# Strand pairing and helix packing on a Roadblock/LAMTOR2 domain

The surface covered on this Roadblock/LAMTOR2 domain-containing protein from Micromonosporaceae consists of a helix, an exposed strand and the loop joining them. A 91-residue minibinder pairs its first strand with the target strand and lays its first helix against the target helix. All structures here are computed, and every effect on binding is a prediction rather than a measurement.

Target sequence: MIDNRGAAVEPLPRRERSARFDGPPASAHRESLAGPDTDHAVRTQLAGLRHALPGVRGCVVAGVDGLLISHDLTGDPEPHDLAALAATTFGLGRQAGLALRHGPFRESTVHSHRGYFAVYAVSETVLLAVLGDDGLNVARLHLEARPLANRLADLLHVRTA

Starting binder: SDRRFVIDFVFEDAEDLTEEELEENAREFLEQIPEAIEELLEANDDDDDDSDESLEFRAEFLADNGDALERNPQGLFRNQRIIRIIITRVD

This is the structural model for those sequences.
């Protein structure tokens, strides 16, 4: 048995984690949050990121349960697949924060030889995920994505009162 | 091979911790969630996925912006708001 080496042992995450990913859709990202005018405003904001920052391939806005709210993606991957992946990443970050008492999860980045995948908390119930190429400047991404997340929280009415 | 993944998780706050507590937290994190991390990696890198592949995990704690950790006057680490997971393929 190989401790913490993953491939040789299957140490399962906590049960609460599995149940959380299998739970019912969160009410905060039903269609009442993304009506036609709101969806257009959200898509405009998402496209703005892609136009402002070389290397951004596109992005999605989704519930933390993985349900897609809006997107600015063409081609692969499908927006629903990226939303699901982003929800997994968000859940892992929240679980780590709870287990380690690190406060609310804010953002995560995955970097590999194929590029970047970044997830930002928009609120407790909504996330923004960004897909980028190898050449993406991640520092600039954070500078652009955090104000975008704040604007999305306002547009979707998910910021705390 | 040169297949390495770096995953950063960034949090709004962090408790002040002793070095021993920080090491225990890193160990606990790496023991509890490697399956979820492997699933995340499969979704992000789909080209030579061997089911028997061994992965080595290492966790680091970093201050804001990736700076090295600082100690407070009581000797506790503080402001470790970033957890960095480095994942490498081991043969």
């Amino acid at each position: 048995m190989i401790d913490n080496r993953g491939a040789a042992v299957e140490p399962l995450p906590r049960r609460e984690r599995s149940a959380r990913f299998d739970g019912p859709p969160a009410s905060a990202h039903r269609e009442s949050l993304a009506g036609p005018d709101t969806d257009h405003a959200v898509r405009t904001q998402l496209a703005g990121l892609r136009h402002a920052l070389p290397g951004v391939r596109g992005c999605v806005v989704a519930g933390v349960d993985g349900l897609l709210i809006s997107h600015d993606l063409t081609g692969d991957p499908e927006p629903h697949d990226l939303a699901a992946l982003a929800a997994t990443t968000f859940g892992l970050g929240r679980q780590a924060g709870l287990a380690l008492r690190h406060g609310p999860f804010r953002e995560s980045t995955v970097h590999s030889h194929r590029g970047y995948f970044a997830v930002y908390a928009v609120s407790e119930t909504v996330l923004l995920a960004v897909l980028g190429d190898d050449g993406l400047n991640v520092a600039r991404l954070h500078l652009e994505a955090r104000p975008l997340a704040n604007r999305l929280a306002d547009l979707l009415h998910v910021r705390t009162a | 091979s040169d297949r390495r993944f770096v995953i950063d998780f960034v949090f709004e706050d962090a408790e002040d911790l002793t070095e021993e507590e920080l090491e225990e937290n890193a160990r606990e994190f790496l023991e509890q969630i490697p399956e979820a991390i492997e699933e995340l990696l499969e979704a992000n890198d789909d080209d030579d996925d061997d089911s028997d592949e061994s992965l080595e995990f290492r966790a680091e704690f970093l201050a804001d912006n990736g700076d090295a950790l600082e100690r407070n006057p009581q000797g506790l680490f503080r402001n470790q708001r970033i957890i960095r997971i480095i994942i490498t393929r081991v043969d």

Each round mutates the template, meaning the best binder so far.

## The paired strand and the flanking helix

Round 1 makes L30→Y in the binder's first helix, which is computed to be unfavorable. The leucine only grazes target N4, while the tyrosine finds no lasting partner and the binder shifts position. So marginal a contact does little to explain the penalty, and the template keeps L30.

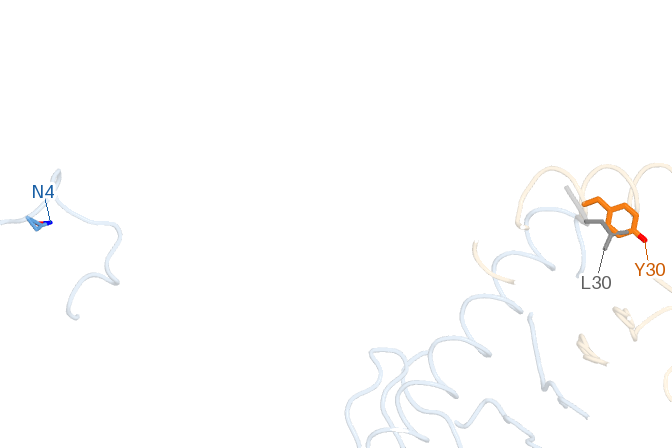
L30→Y near target N4, with the old side chain in gray, the new one in orange and target residues in blue. Dashes in these pictures mark polar contacts in a single prediction; only those that persist from model to model count as bonds in the text.

In round 2, F11→Y on the binder's first strand is computed to be roughly neutral. The phenylalanine lies against target G93, A96, G97, H102 and F105, where the glycines leave room for a ring. Tyrosine gives up A96, reaches G103 and P104, and hydrogen-bonds to the backbone of G93 and G97. Those bonds may merely repay the cost of burying a hydroxyl. F11 stays.

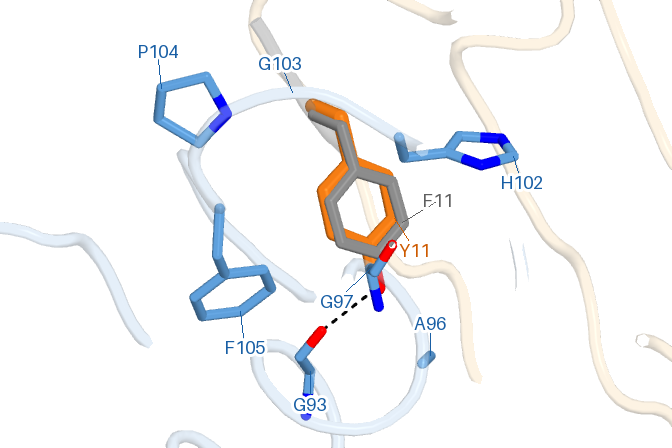
F11→Y among target G93, A96, G97 and the H102–F105 loop.

Round 3 tries D8→S on the same strand and is computed to be strongly unfavorable. Binder D8 hydrogen-bonds through its backbone to target S108 and T109, but with serine no reliable binding arrangement emerges. Serine has the same backbone atoms, so the contacts leave this result unexplained. The mutation is dropped.

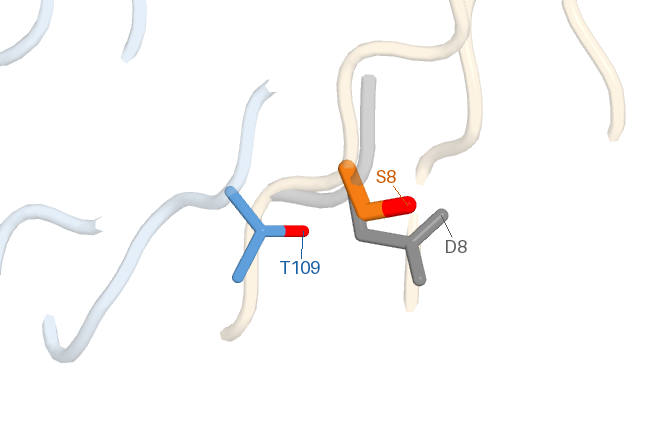
D8→S opposite target T109.

E38→R, in the first helix, is computed to make little difference in round 4. The glutamate brushes target A7, the arginine has no persistent contact, and binder A43 loses touch with target L85. The charge reversal probably matters little because the position is peripheral. The template is unchanged.

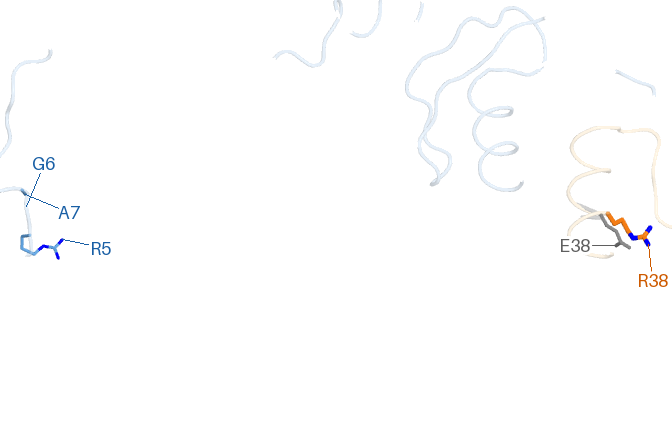
E38→R near target R5, G6 and A7.

Round 5 combines V6→L + F11→V on the first strand, a pair computed to be highly unfavorable. In the template, V6 pairs its backbone with target H111 and F11 fills the corner between target helix and loop. The mutant cannot be placed with confidence. Losing the ring is a plausible cause, but the mutations are not separated, and both are discarded.

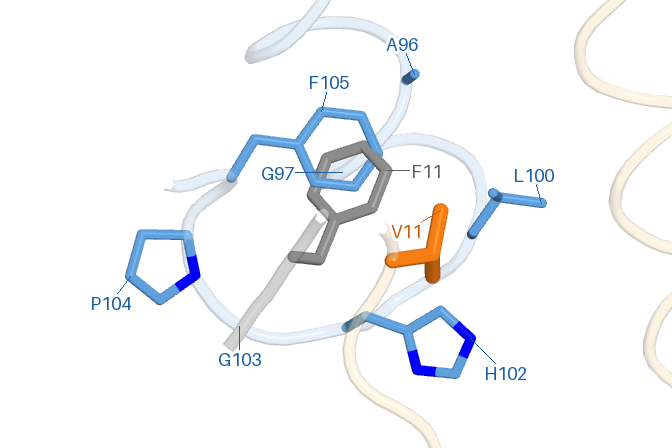
F11→V beside target A96, G97, L100 and the H102–F105 loop.

For round 6, D8→E + D47→K is computed to be very unfavorable, and the model again yields no dependable complex. Binder D8 belongs to the strand pairing with target T109, whereas D47 sits in a loop without a regular target partner. Glutamate preserves the charge at position 8, but the accompanying lysine prevents assigning blame. Neither is kept.

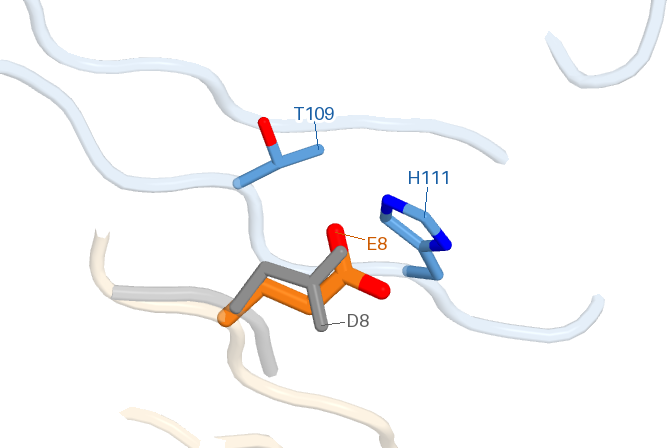
D8→E near target T109 and H111.

Round 7 pairs I7→W in the strand with E31→H in the helix and is computed to be unfavorable. Binder I7 rests on target V110. Tryptophan keeps that contact, extends to T89 and L92, and hydrogen-bonds to S108, while position 31 has no stable contact either way. The indole may crowd the gap between target strand and helix, although the histidine could also be responsible. Both are set aside.

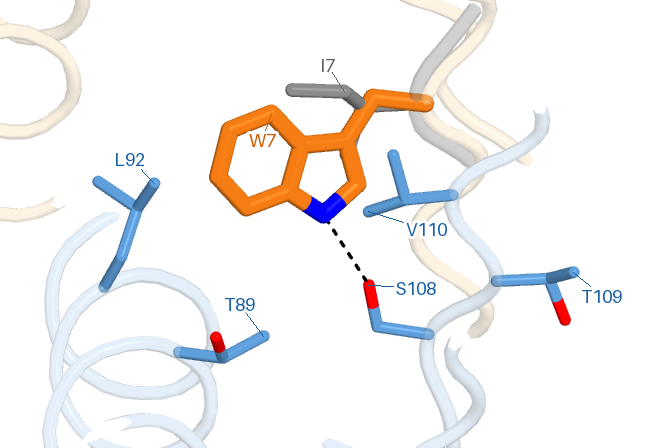
I7→W among target T89, L92, S108, T109 and V110.

I7→M alone, in round 8, is computed to be about neutral. Methionine leans on target V110 as isoleucine does, though the bond from binder D8 to target S108 and the contact of binder F61 with target H102 lapse. A medium-sized nonpolar side chain appears sufficient here, and I7 remains.

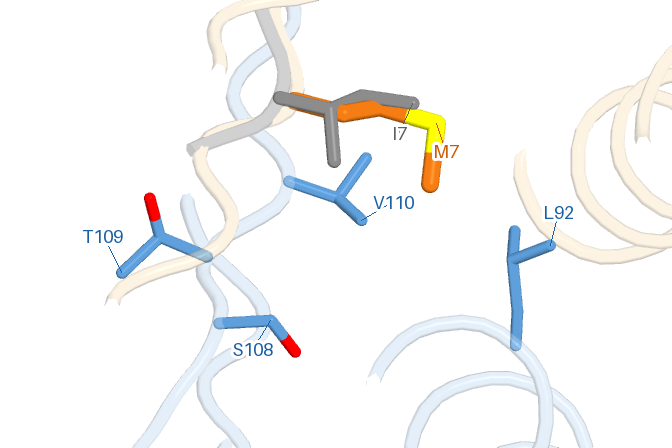
I7→M near target L92, S108, T109 and V110.

## Around the end of the target helix

Round 9 places N25→R in the binder's first helix, and the mutation is computed to be favorable. Asparagine touches only target L100. Arginine lies along A99, L100 and R101 and hydrogen-bonds to the A99 backbone. Carbonyls at a helix's C-terminal end are good partners for arginine, which may outweigh the like charge of target R101. Binder F29 also gains target Q95 and A99, and binder E15 forms a backbone bond with R101. R25 enters the template.

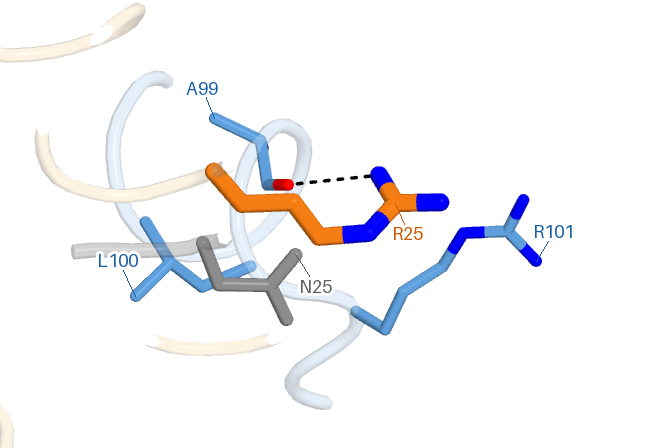
N25→R beside target A99, L100 and R101.

In round 10, F11→Q is computed to be strongly unfavorable. In this template the ring contacts target G93, A96, G97 and the loop from H102 to F105, whereas glutamine packs only against H102. Given the tolerance of tyrosine, the likely requirement is a broad aromatic face, which a flexible amide cannot supply. F11 is retained.

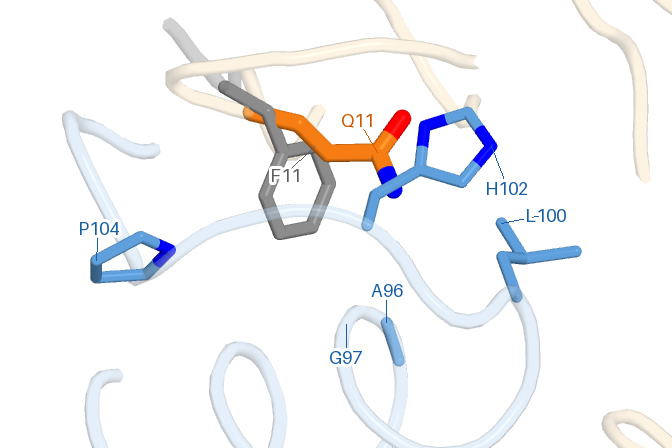
F11→Q near target A96, G97, L100, H102 and P104, with the old binder superimposed on the new pose.

Round 11 makes F11→Q + D13→E, also computed to be unfavorable by a wide margin. Glutamine now hydrogen-bonds to the backbone of target G93 and F105, but its packing is still limited to H102. In the following binder loop, D13's hydrogen bonds to target G103 give way to simple contact, and the binder moves. The new polar bonds apparently cannot stand in for the ring, and neither mutation is carried forward.

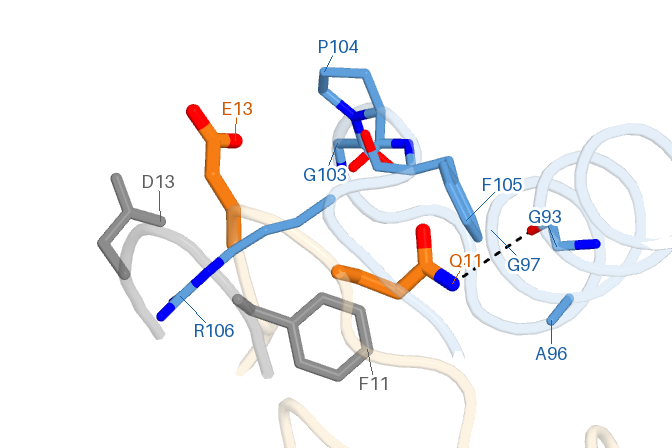
F11→Q + D13→E beside target G93, A96, G97 and G103–R106.

F29→L, in the first helix, is computed to be unfavorable in round 12. Phenylalanine spans target Q95, A96, A99 and L100, while leucine reaches only A96 and L100. Binder R25 also loses its hold on target A99. The larger ring seems to cover this shallow helical face better and may help position the arginine, so the template keeps it.

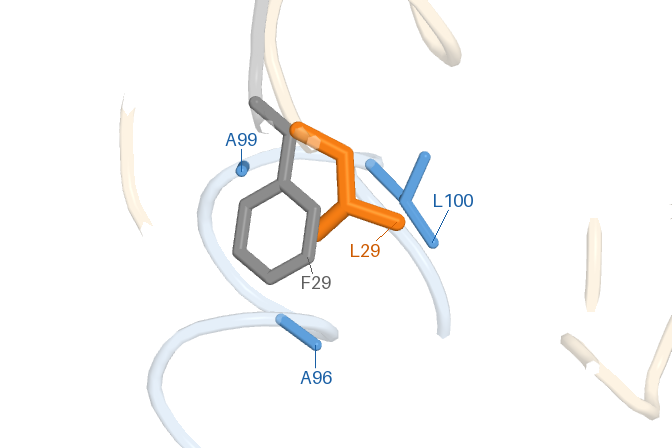
F29→L against target A96, A99 and L100, with the old binder overlaid on the new pose.

Round 13 introduces F9→H on the first strand, computed to be markedly unfavorable. Binder F9 sits against target L92, G93 and S108. Histidine still touches L92 and G93 and hydrogen-bonds to S108, but the bonds from binder E15 and R25 to the target backbone disappear. A smaller, polar ring probably suits this sheltered site poorly. F9 stays.

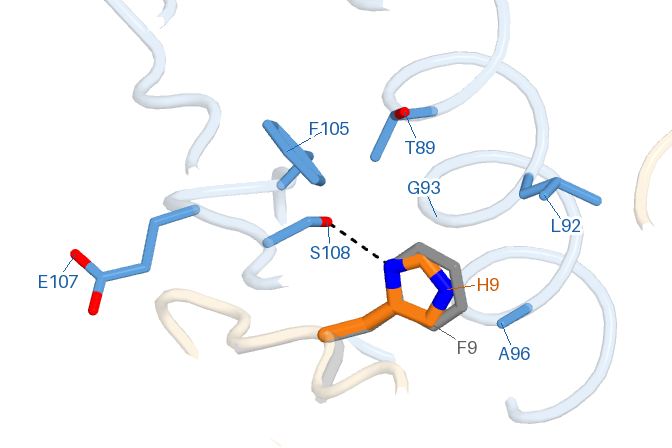
F9→H among target T89, L92, G93, A96, F105, E107 and S108.

## Along the binder helix and its exit loop

In round 14, N44→F + D45→M, where the first helix runs into a loop, is computed to be favorable. Asparagine touches target V110, whereas phenylalanine nestles among L85, V110 and F117 and bonds through its backbone to S112. Methionine gives up D45's salt bridge to target R114 and only skims that residue. The binder shifts, bringing its F9 against target A96 and F105. Filling the hydrophobic patch is a likely source of the gain, though neither mutation is tested alone. Both join the template.

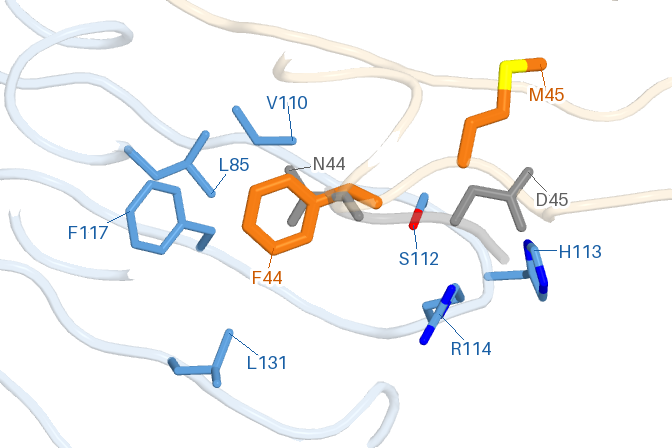
N44→F + D45→M near target L85, V110, S112, H113, R114, F117 and L131.

Back on the strand, round 15's D8→H is computed to be unfavorable. Histidine preserves the backbone pairing with target T109 and restores a bond to S108. The binder shifts, however, and its F9, L22 and E39 lose target A96, L100 and T88, respectively. Every design replacing D8 fares worse, for reasons the local contacts do not reveal, and the aspartate is kept.

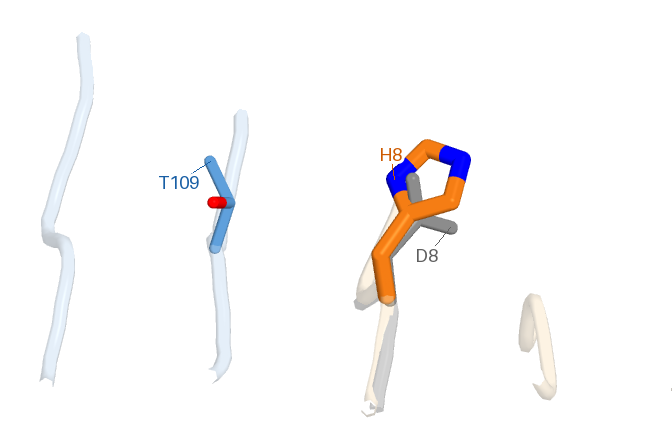
D8→H opposite target T109.

Round 16 makes P34→A within the first helix and is computed to be essentially neutral. Neither residue has a lasting target contact, although a few interactions elsewhere lapse, including the salt bridge from binder E12 to target R106. Alanine generally suits helices better than proline, but no advantage shows here and P34 remains.

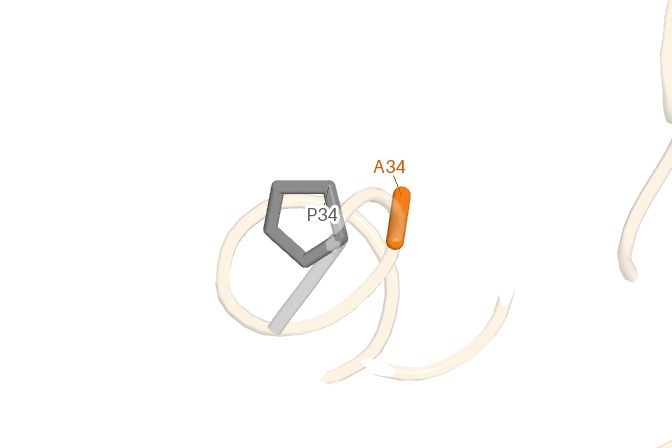
P34→A, with no target residue close enough to be drawn.

## The interface as a whole

The best design is the template from round 14, carrying N25→R + N44→F + D45→M. Its interface is modelled with confidence, and its predicted binding is far more favorable than that of the starting binder.

Final binder: SDRRFVIDFVFEDAEDLTEEELEERAREFLEQIPEAIEELLEAFMDDDDDSDESLEFRAEFLADNGDALERNPQGLFRNQRIIRIIITRVD

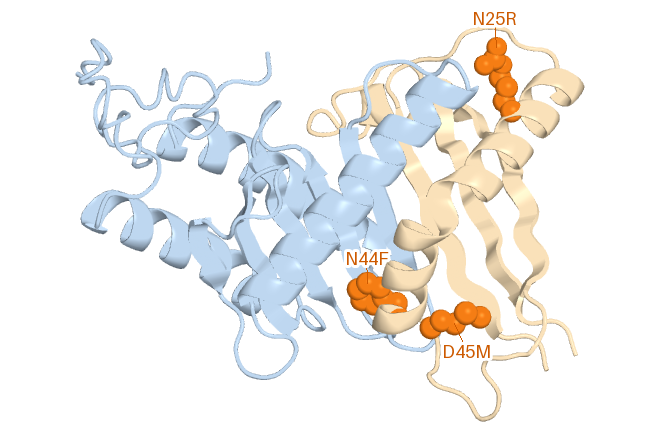
The final complex, with the target in pale blue, the binder in pale orange and side chains that differ from the start as orange spheres.

The predictions favor a binder strand that pairs along target R106–H111, with aspartate at position 8 and a medium-sized nonpolar residue at 7 against target V110. Aromatic rings carry much of the packing: binder F9 by target L92 and G93, phenylalanine or tyrosine at 11 between the target helix and loop, and F29 across target Q95, A96 and A99. At one end of the binder helix, arginine at 25 suits the backbone of target A99. At the other, F44, favored together with M45, covers target L85, V110 and F117.

The computed outcomes argue against replacing D8, putting tyrosine at 30, or exchanging the rings at 9, 11 and 29 for smaller side chains, even ones that add hydrogen bonds. The mutations tried at peripheral positions 34 and 38 offer no predicted gain.